# Successive replacements in a nanobody against a bacterial glutaredoxin

Target, a bacterial glutaredoxin: MKDNYIYCSDTCPFCQRAYQLLEKRGVSFKKRHVKTQNDWDEVAEKTNRNTVPQIFINGTHIGGFDDLVAADQSGKLSKILNG

Starting nanobody, numbered sequentially along its chain: QVQLVESGGGLVQAGGSLRLSCAASGNISRILIMGWYRQTPGSQRELVATIDYRDIDEAGNTNYVDSVKGRFTISGDNAKNTVYLQMSSLKPEDTAVYYCNLRMLDYDRHGVANYWGQGTQVTVSS

Predicted structure:
Amino acid sequence: MKDNYIYCSDTCPFCQRAYQLLEKRGVSFKKRHVKTQNDWDEVAEKTNRNTVPQIFINGTHIGGFDDLVAADQSGKLSKILNG
Amino acid sequence: QVQLVESGGGLVQAGGSLRLSCAASGNISRILIMGWYRQTPGSQRELVATIDYRDIDEAGNTNYVDSVKGRFTISGDNAKNTVYLQMSSLKPEDTAVYYCNLRMLDYDRHGVANYWGQGTQVTVSS
Repeated sequence: MKDNYIYCSDTCPFCQRAYQLLEKRGVSFKKRHVKTQNDWDEVAEKTNRNTVPQIFINGTHIGGFDDLVAADQSGKLSKILNG
Repeated sequence: QVQLVESGGGLVQAGGSLRLSCAASGNISRILIMGWYRQTPGSQRELVATIDYRDIDEAGNTNYVDSVKGRFTISGDNAKNTVYLQMSSLKPEDTAVYYCNLRMLDYDRHGVANYWGQGTQVTVSS
């Protein structure tokens, strides 16, 4: 149930920046590469978004890269990780 | 917002040719890849061809499904944000709805965005 993962693409520089942020915080996560029509449909179904990255921490959808940065800066990310 | 407008579909006899076009409009930032997919009723959309806009002038920037190699050619016009599919030696099995696909770097949302066109019908009669 509680796992950390990112919907992502190898060609996305903002995905790489999301990885780096989580790695700096010591957070392990899985990459869910988005390549096929079914992959993009899954992103839309789970997030109502058509972009990568899309970040999930302990089952909570954080959002895209800007949302991750905001959650980190506000302390919300730390609370989700420790709850 | 980004819109994709396809044109060029229609009915054609086997052995004939069609040229599909797809123009991207709206808030277009850096296009990464454009492509064509096709779908028959009851199936998933399947890849037909892609073109990598980062390497548009280099050899090897295109990819095709085996069933269309030698018959279909994908090309792009960077200045018009447009992708083309030249289809030759058409077969009844090429009958499908053809969808344009765009992946672009979205600087406002700090991510890569994926867009689909509404599709254009291609029907190849025997």

All structures and effects on binding described here were predicted by computer, not measured.

## Trial 1: N114R

The starting nanobody served as the first reference, the design against which a variant was judged. Its CDR3 residue Asn114 lay against the target's Trp40 and formed backbone hydrogen bonds with the target's Asn50. For the N114R variant, predicted binding deteriorated sharply, and the reference was kept.

No reliable binding arrangement emerged. The longer, charged side chain may have been hard to accommodate among the neighbors it had in this design.

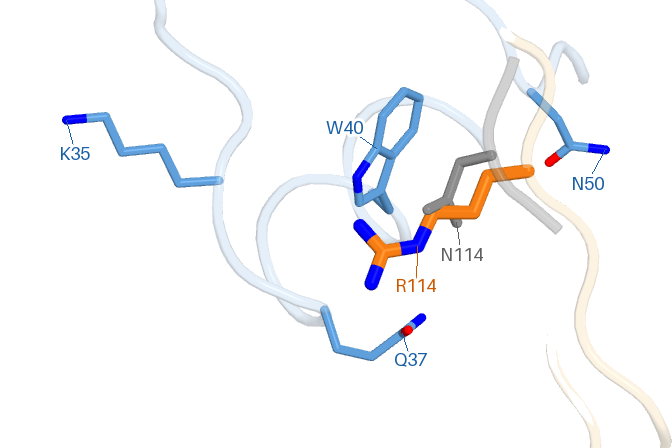
Close-up of N114R with target Lys35, Gln37, Trp40 and Asn50, showing the old side chain in gray, the new one in orange and target residues in blue. The close-ups each come from a single predicted structure, whose polar contacts are dashed; some don't hold up in repeat predictions, and the text doesn't count them.

## Trial 2: V112P

The replacement V112P altered a CDR3 valine that rested on the target's Cys12 and shared a main-chain hydrogen bond with its Val52. Versus the reference, V112P was predicted to bind far worse, and it was discarded.

The variant could not be placed on the target with confidence. Proline lacks an amide hydrogen and restricts the backbone, so it probably disrupted the pairing with the Val52 loop.

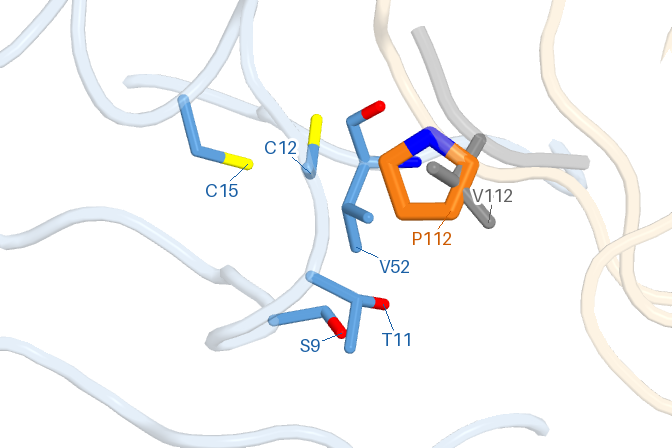
V112P, laid onto the earlier design's pose, with target Ser9, Thr11, Cys12, Cys15 and Val52.

## Trial 3: R109T

Arg109, in CDR3, hydrogen-bonded to the target's Asn50 and leaned on its Thr51. The computed effect of R109T on binding was unfavorable, so arginine stayed.

Thr109 only grazed the target's Thr51 and Asp66. The shorter side chain apparently could not reach far enough to preserve the original contacts.

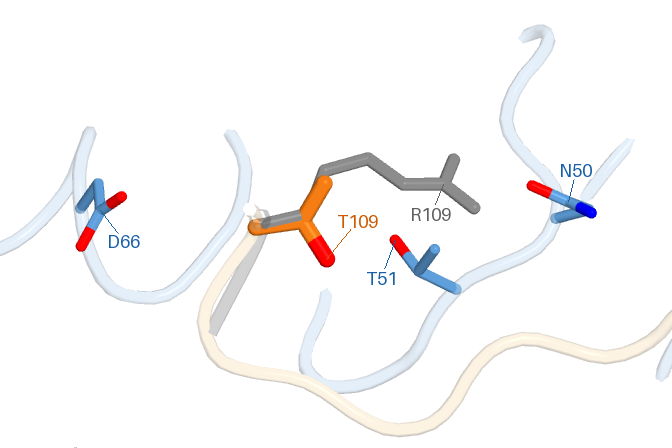
R109T with target Asn50, Thr51 and Asp66.

## Trial 4: R103N

R103N shortened a CDR3 arginine that made only glancing contact with the target's Trp40. As far as predicted binding went, the replacement was roughly neutral, and it was not adopted.

Asn103 touched Trp40 just as lightly, suggesting that neither arginine's length nor its charge contributed much in this design.

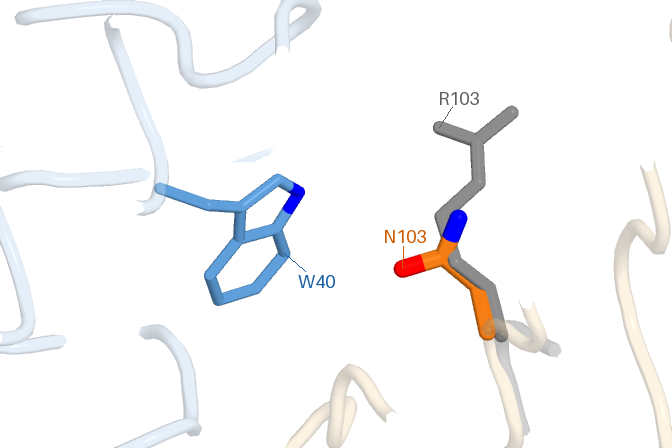
R103N with target Trp40.

## Trial 5: A113L

Ala113, in CDR3, brushed the target's Asn50 and Thr51. Variant A113L was modelled as strongly affinity-lowering, and the reference stood.

No dependable complex was obtained. Position 113 lay between two nanobody residues whose backbones bonded to the target, and leucine's bulky hydrocarbon side chain may have fitted poorly beside that polar stretch of loop.

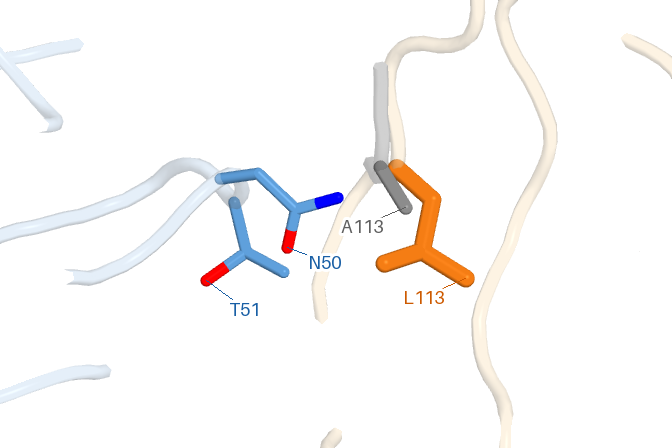
A113L with target Asn50 and Thr51.

## Trial 6: G111V

G111V added a side chain to CDR3 where glycine had skimmed the target's Cys12, Phe14, Val52 and Pro53. In silico, the variant's affinity improved over the reference, and it became the new reference.

Val111 settled against the target's Thr51, and the neighboring Val112 gained side-chain contact with the target's Val52. Meanwhile, the nanobody's Arg109 lost its hold on Asn50 and Thr51, and its His110 lost contact with Phe65. Filling space beside the target loop, and perhaps stiffening CDR3, seemed to outweigh those losses.

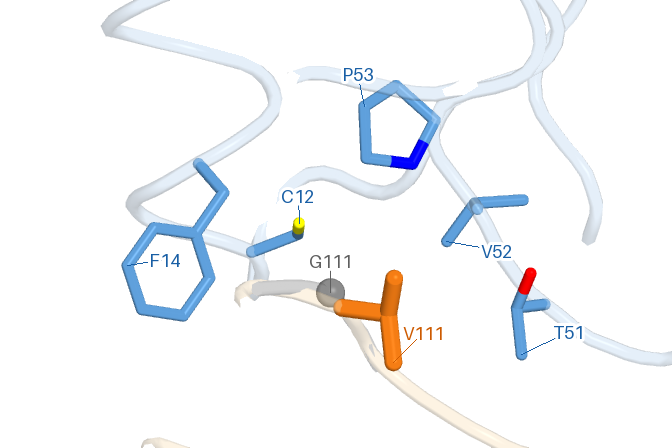
G111V with target Cys12, Phe14, Thr51, Val52 and Pro53.

## Trial 7: H110Y

His110, in CDR3, sat against two helical target residues, Phe14 and Asp66, and hydrogen-bonded to the latter. For the H110Y variant, modelled binding deteriorated greatly, and histidine was retained.

Tyr110 still contacted both residues, but the hydrogen bond was gone. Elsewhere, the nanobody's Arg45 gained contact with Gln37 while its Arg103, which packed on Trp40 in this reference, lost that contact. Histidine's compact ring probably placed a donor beside the aspartate in a way that tyrosine's more distant hydroxyl could not.

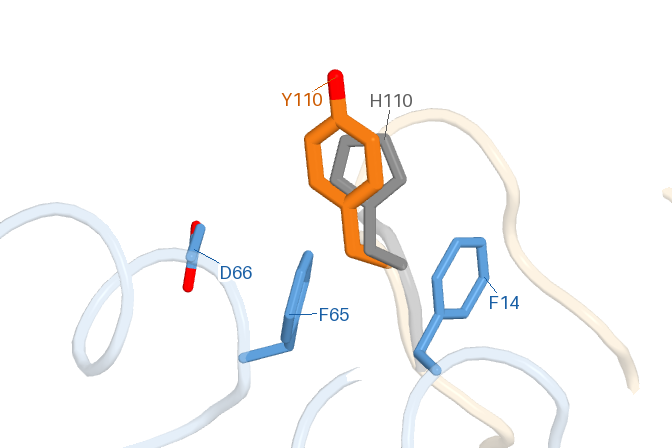
H110Y with target Phe14, Phe65 and Asp66.

## Trial 8: Y107T, H110N and Y115N

Three CDR3 replacements were made together: Y107T, H110N and Y115N. Tyr107 had lightly touched the target's Phe14, His110 had engaged Phe14 and Asp66, and Tyr115 had grazed Asn50. Versus the reference, the variant was expected to bind much worse, and none of the replacements was kept.

Its position on the target was left uncertain. Losing His110 was a plausible cause, given the previous trial, but two other aromatic rings disappeared with it, so no single replacement could be blamed.

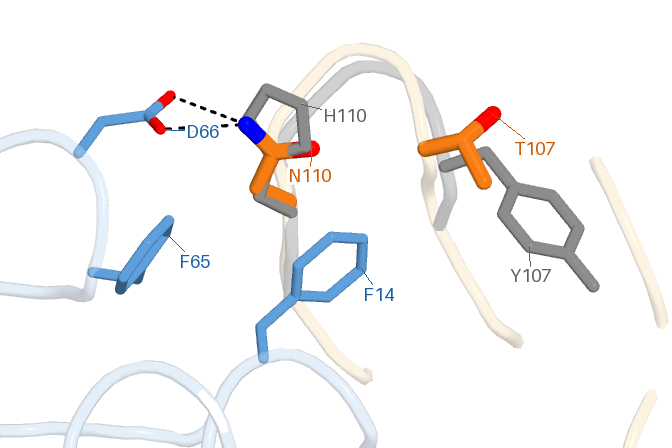
H110N and Y107T with target Phe14, Phe65 and Asp66.

## Trial 9: L105V

Leu105, in CDR3, covered Pro13 and Phe14 of a target helix. The predicted effect of L105V on binding was essentially null, and the reference was unchanged.

Val105 kept both contacts, and the nanobody's Tyr107 now also rested on Phe14. This nonpolar patch appeared to accept either aliphatic side chain.

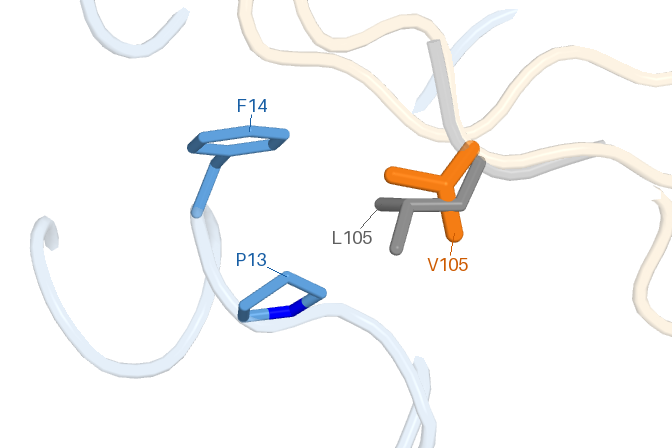
L105V with target Pro13 and Phe14.

## Trial 10: N114Y

N114Y placed an aromatic ring at the CDR3 position where asparagine met the target's Trp40 and bonded through its backbone to Asn50. As far as computed binding went, the replacement was detrimental, and it was dropped.

Tyr114 preserved those interactions, but the nanobody's Arg103 no longer packed on Trp40, nor its Val112 on Val52. The broad, rigid ring may have displaced its neighbors.

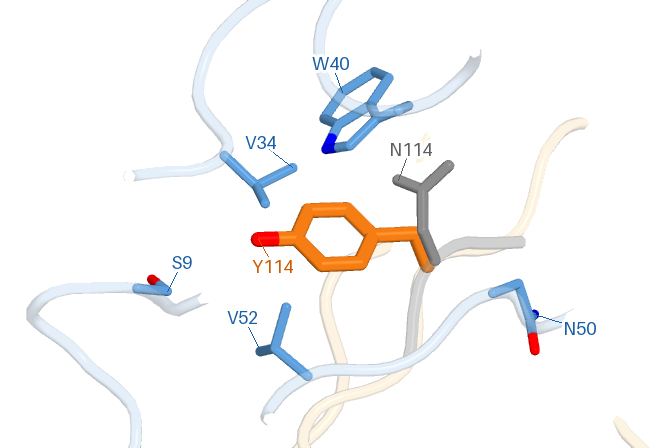
N114Y with target Ser9, Val34, Trp40, Asn50 and Val52.

## Trial 11: R103I, V112M and N114R

This trial combined R103I, V112M and N114R in CDR3. Arg103 and Asn114 had both contacted the target's Trp40, and Val112 had rested on Cys12 and Val52. The backbones at 112 and 114 had bonded to Val52 and Asn50, respectively. The variant was predicted to be affinity-enhancing, and all three replacements entered the reference.

Met112 extended to the target's Ser9 and Trp40 while retaining valine's contacts. Arg114 lay along Gln37 and Trp40, Ile103 only brushed Trp40, and the backbone bonds survived. At the target's Phe14, the nanobody's Tyr107 took over from Leu105.

Methionine's flexible, nonpolar chain plausibly filled the site more fully, although no replacement could be credited individually. N114R alone had been highly unfavorable in the starting design, so its effect evidently depended on context. Removing the positive charge of Arg103 may have helped accommodate it, but Val111 and Met112 also distinguished the two backgrounds.

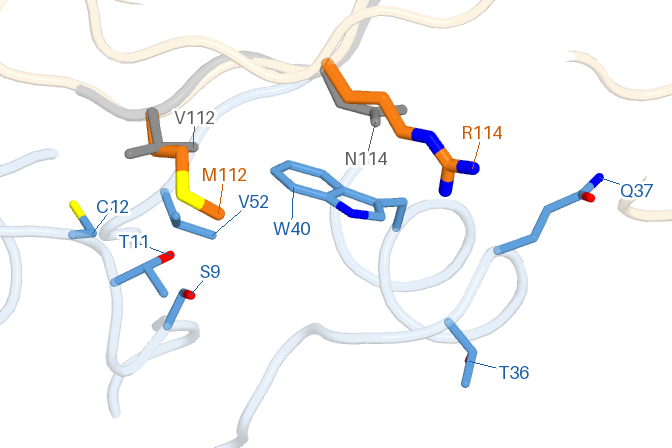
V112M and N114R with target Ser9, Thr11, Cys12, Thr36, Gln37, Trp40 and Val52.

## Trial 12: L105F, R109T and R114I

L105F, R109T and R114I were introduced together in CDR3. Leu105 had contacted the target's Pro13, Arg109 had grazed Thr51 and Asp66, and Arg114 had lain against Gln37 and Trp40 with its backbone bonded to Asn50. In silico, the variant's affinity declined relative to the reference, which was retained.

Phe105 spread across the target from Thr11 to Phe14, while Thr109 just reached Asp66. Ile114 packed against Trp40 and Asn50 and kept the backbone bonds, but lost Gln37. The broader contact at 105 thus did not ensure a better design. Removing two arginines may have been costly, and R109T had already been unfavorable alone, but the contributions could not be separated.

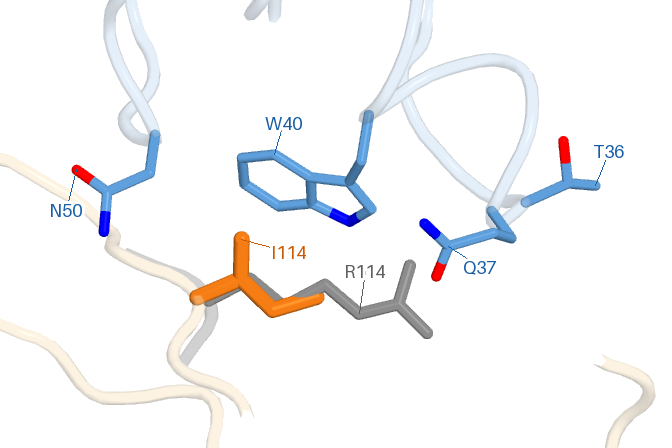
R114I with target Thr36, Gln37, Trp40 and Asn50.

## Trial 13: R109G

R109G removed a CDR3 side chain that by now made only marginal contact with the target's Thr51 and Asp66. For this variant, predicted binding deteriorated severely, and Arg109 was kept.

Gly109 had no lasting contact with the target, and the nanobody shifted. Its Tyr107 left Phe14, and its His110 lost both packing and hydrogen bonding to Asp66. Glycine's flexibility may have loosened the turn that presented His110, showing how a residue with little direct contact could still matter.

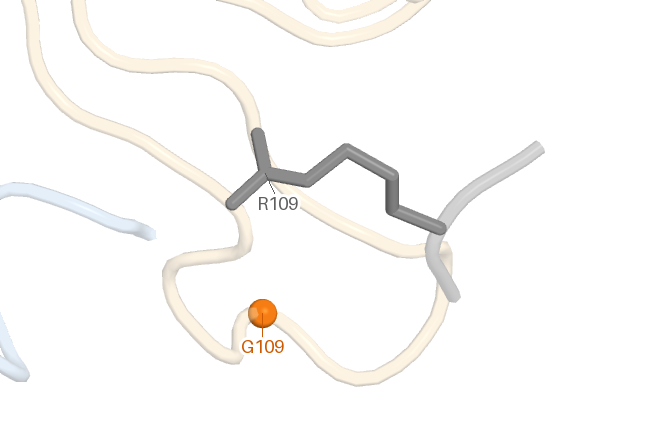
R109G, with the old binder laid onto the new pose and no target residue close enough to be drawn.

## Trial 14: D106N

Asp106, in CDR3, lay at the fringe of the target's Phe14. Versus the reference, D106N was predicted to bind about equally well, and it was not carried forward.

Asn106 remained just as peripheral, although the nanobody's Arg114 gained a hydrogen bond to Gln37. The negative charge at 106 seemed to matter little.

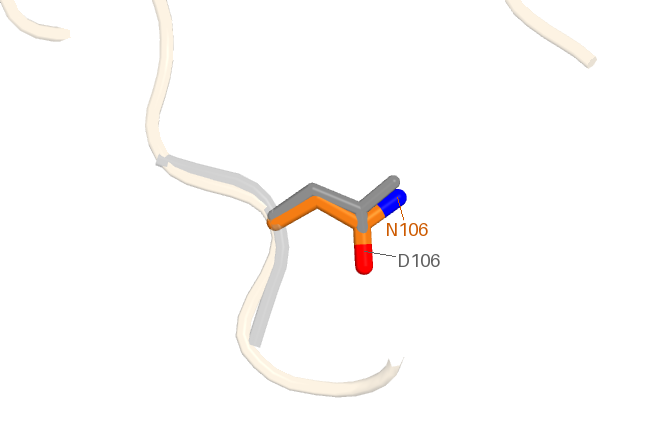
D106N, with no target residue close enough to be drawn.

## Trial 15: I56K

I56K put a charged side chain in CDR2, where isoleucine had no persistent contact with the target. Its computed effect on binding was favorable, and the variant became the reference.

Lys56 made no persistent contact either. However, the nanobody's Arg54 gained contact with the target's Thr11, and its Arg114 hydrogen-bonded to Gln37. That bond had also appeared with the neutral D106N, so the contacts did not clearly explain the gain. An indirect effect on CDR2 conformation was one possibility.

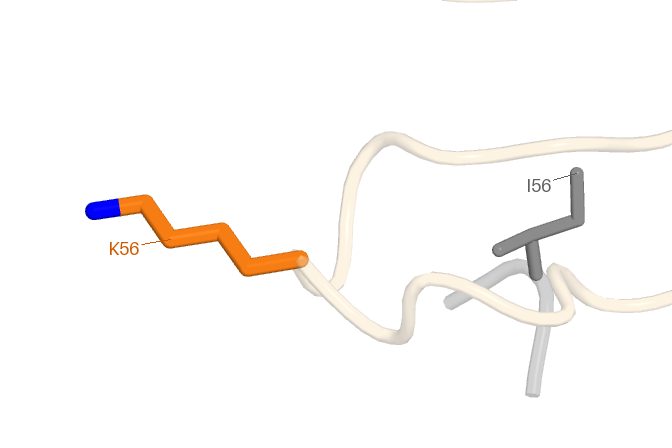
I56K, with the old binder laid onto the new pose and no target residue close enough to be drawn.

## Trial 16: D106N, A113D and Y115V

D106N, A113D and Y115V altered three lightly engaged CDR3 residues. Asp106 had brushed the target's Phe14, Ala113 its Trp40, Asn50 and Thr51, and Tyr115 its Asn50. As far as predicted binding went, the combination was about neutral, and the reference remained.

Asn106 still skimmed Phe14, Asp113 rested on Thr51, and Val115 lost steady contact. Position 113 could therefore hold more than alanine, at least in this background. Aspartate may have suited the polar surroundings better than leucine had, though offsetting effects could not be excluded.

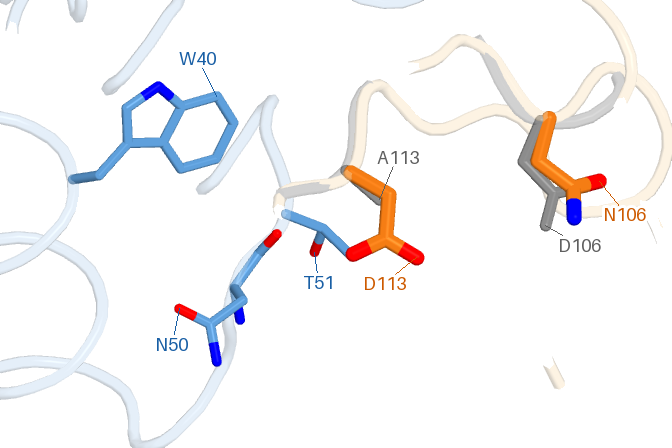
A113D and D106N with target Trp40, Asn50 and Thr51.

## The resulting design

The best design overall came from trial 15 and carried I56K, R103I, G111V, V112M and N114R. It was predicted to bind far better than the starting nanobody, with a confidently modelled interface.

Final sequence: QVQLVESGGGLVQAGGSLRLSCAASGNISRILIMGWYRQTPGSQRELVATIDYRDKDEAGNTNYVDSVKGRFTISGDNAKNTVYLQMSSLKPEDTAVYYCNLIMLDYDRHVMARYWGQGTQVTVSS

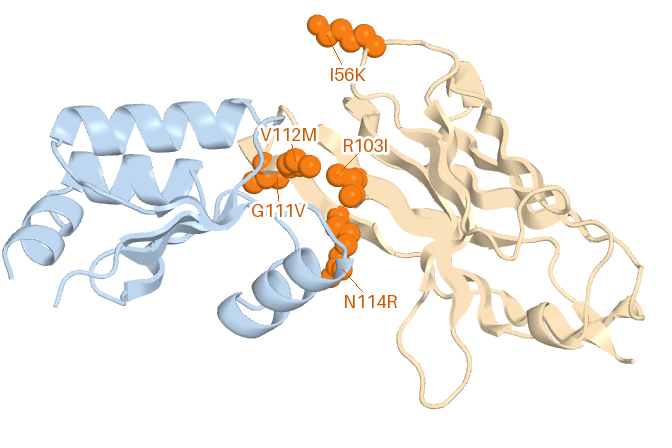
The whole final complex, with the target in pale blue, the binder in pale orange and side chains that differ from the start as orange spheres.

## What the target wants from a binder

The predictions favored a CDR3 whose backbone paired with the target's loop, position 112 with Val52 and position 114 with Asn50. Nonpolar side chains filled the space around it: Val111 against Thr51, Met112 among Ser9, Cys12, Trp40 and Val52, and Ile103 against Trp40. In that setting, the nanobody's Arg114 lay on Trp40, hydrogen-bonded to Gln37 and formed a salt bridge with Asp41 in the final model.

Histidine was favored at 110, where it combined ring contact with the target's Phe14 and a hydrogen bond to Asp66, and arginine was favored beside it at 109. The target's Pro13 patch accepted leucine or valine at 105, with the nanobody's Tyr107 covering Phe14. At the margins, the nanobody's Tyr37, Asn101 and Trp116 met the target's Gln37, and its Arg54 met Thr11. Lysine was preferred at 56 despite making no steady contact.

The predictions argued against proline at 112, leucine at 113, tyrosine at 110 or 114, and threonine or glycine at 109. They favored arginine at 114 only in the company of Ile103, Val111 and Met112, and strongly disfavored it as a lone change to the starting design.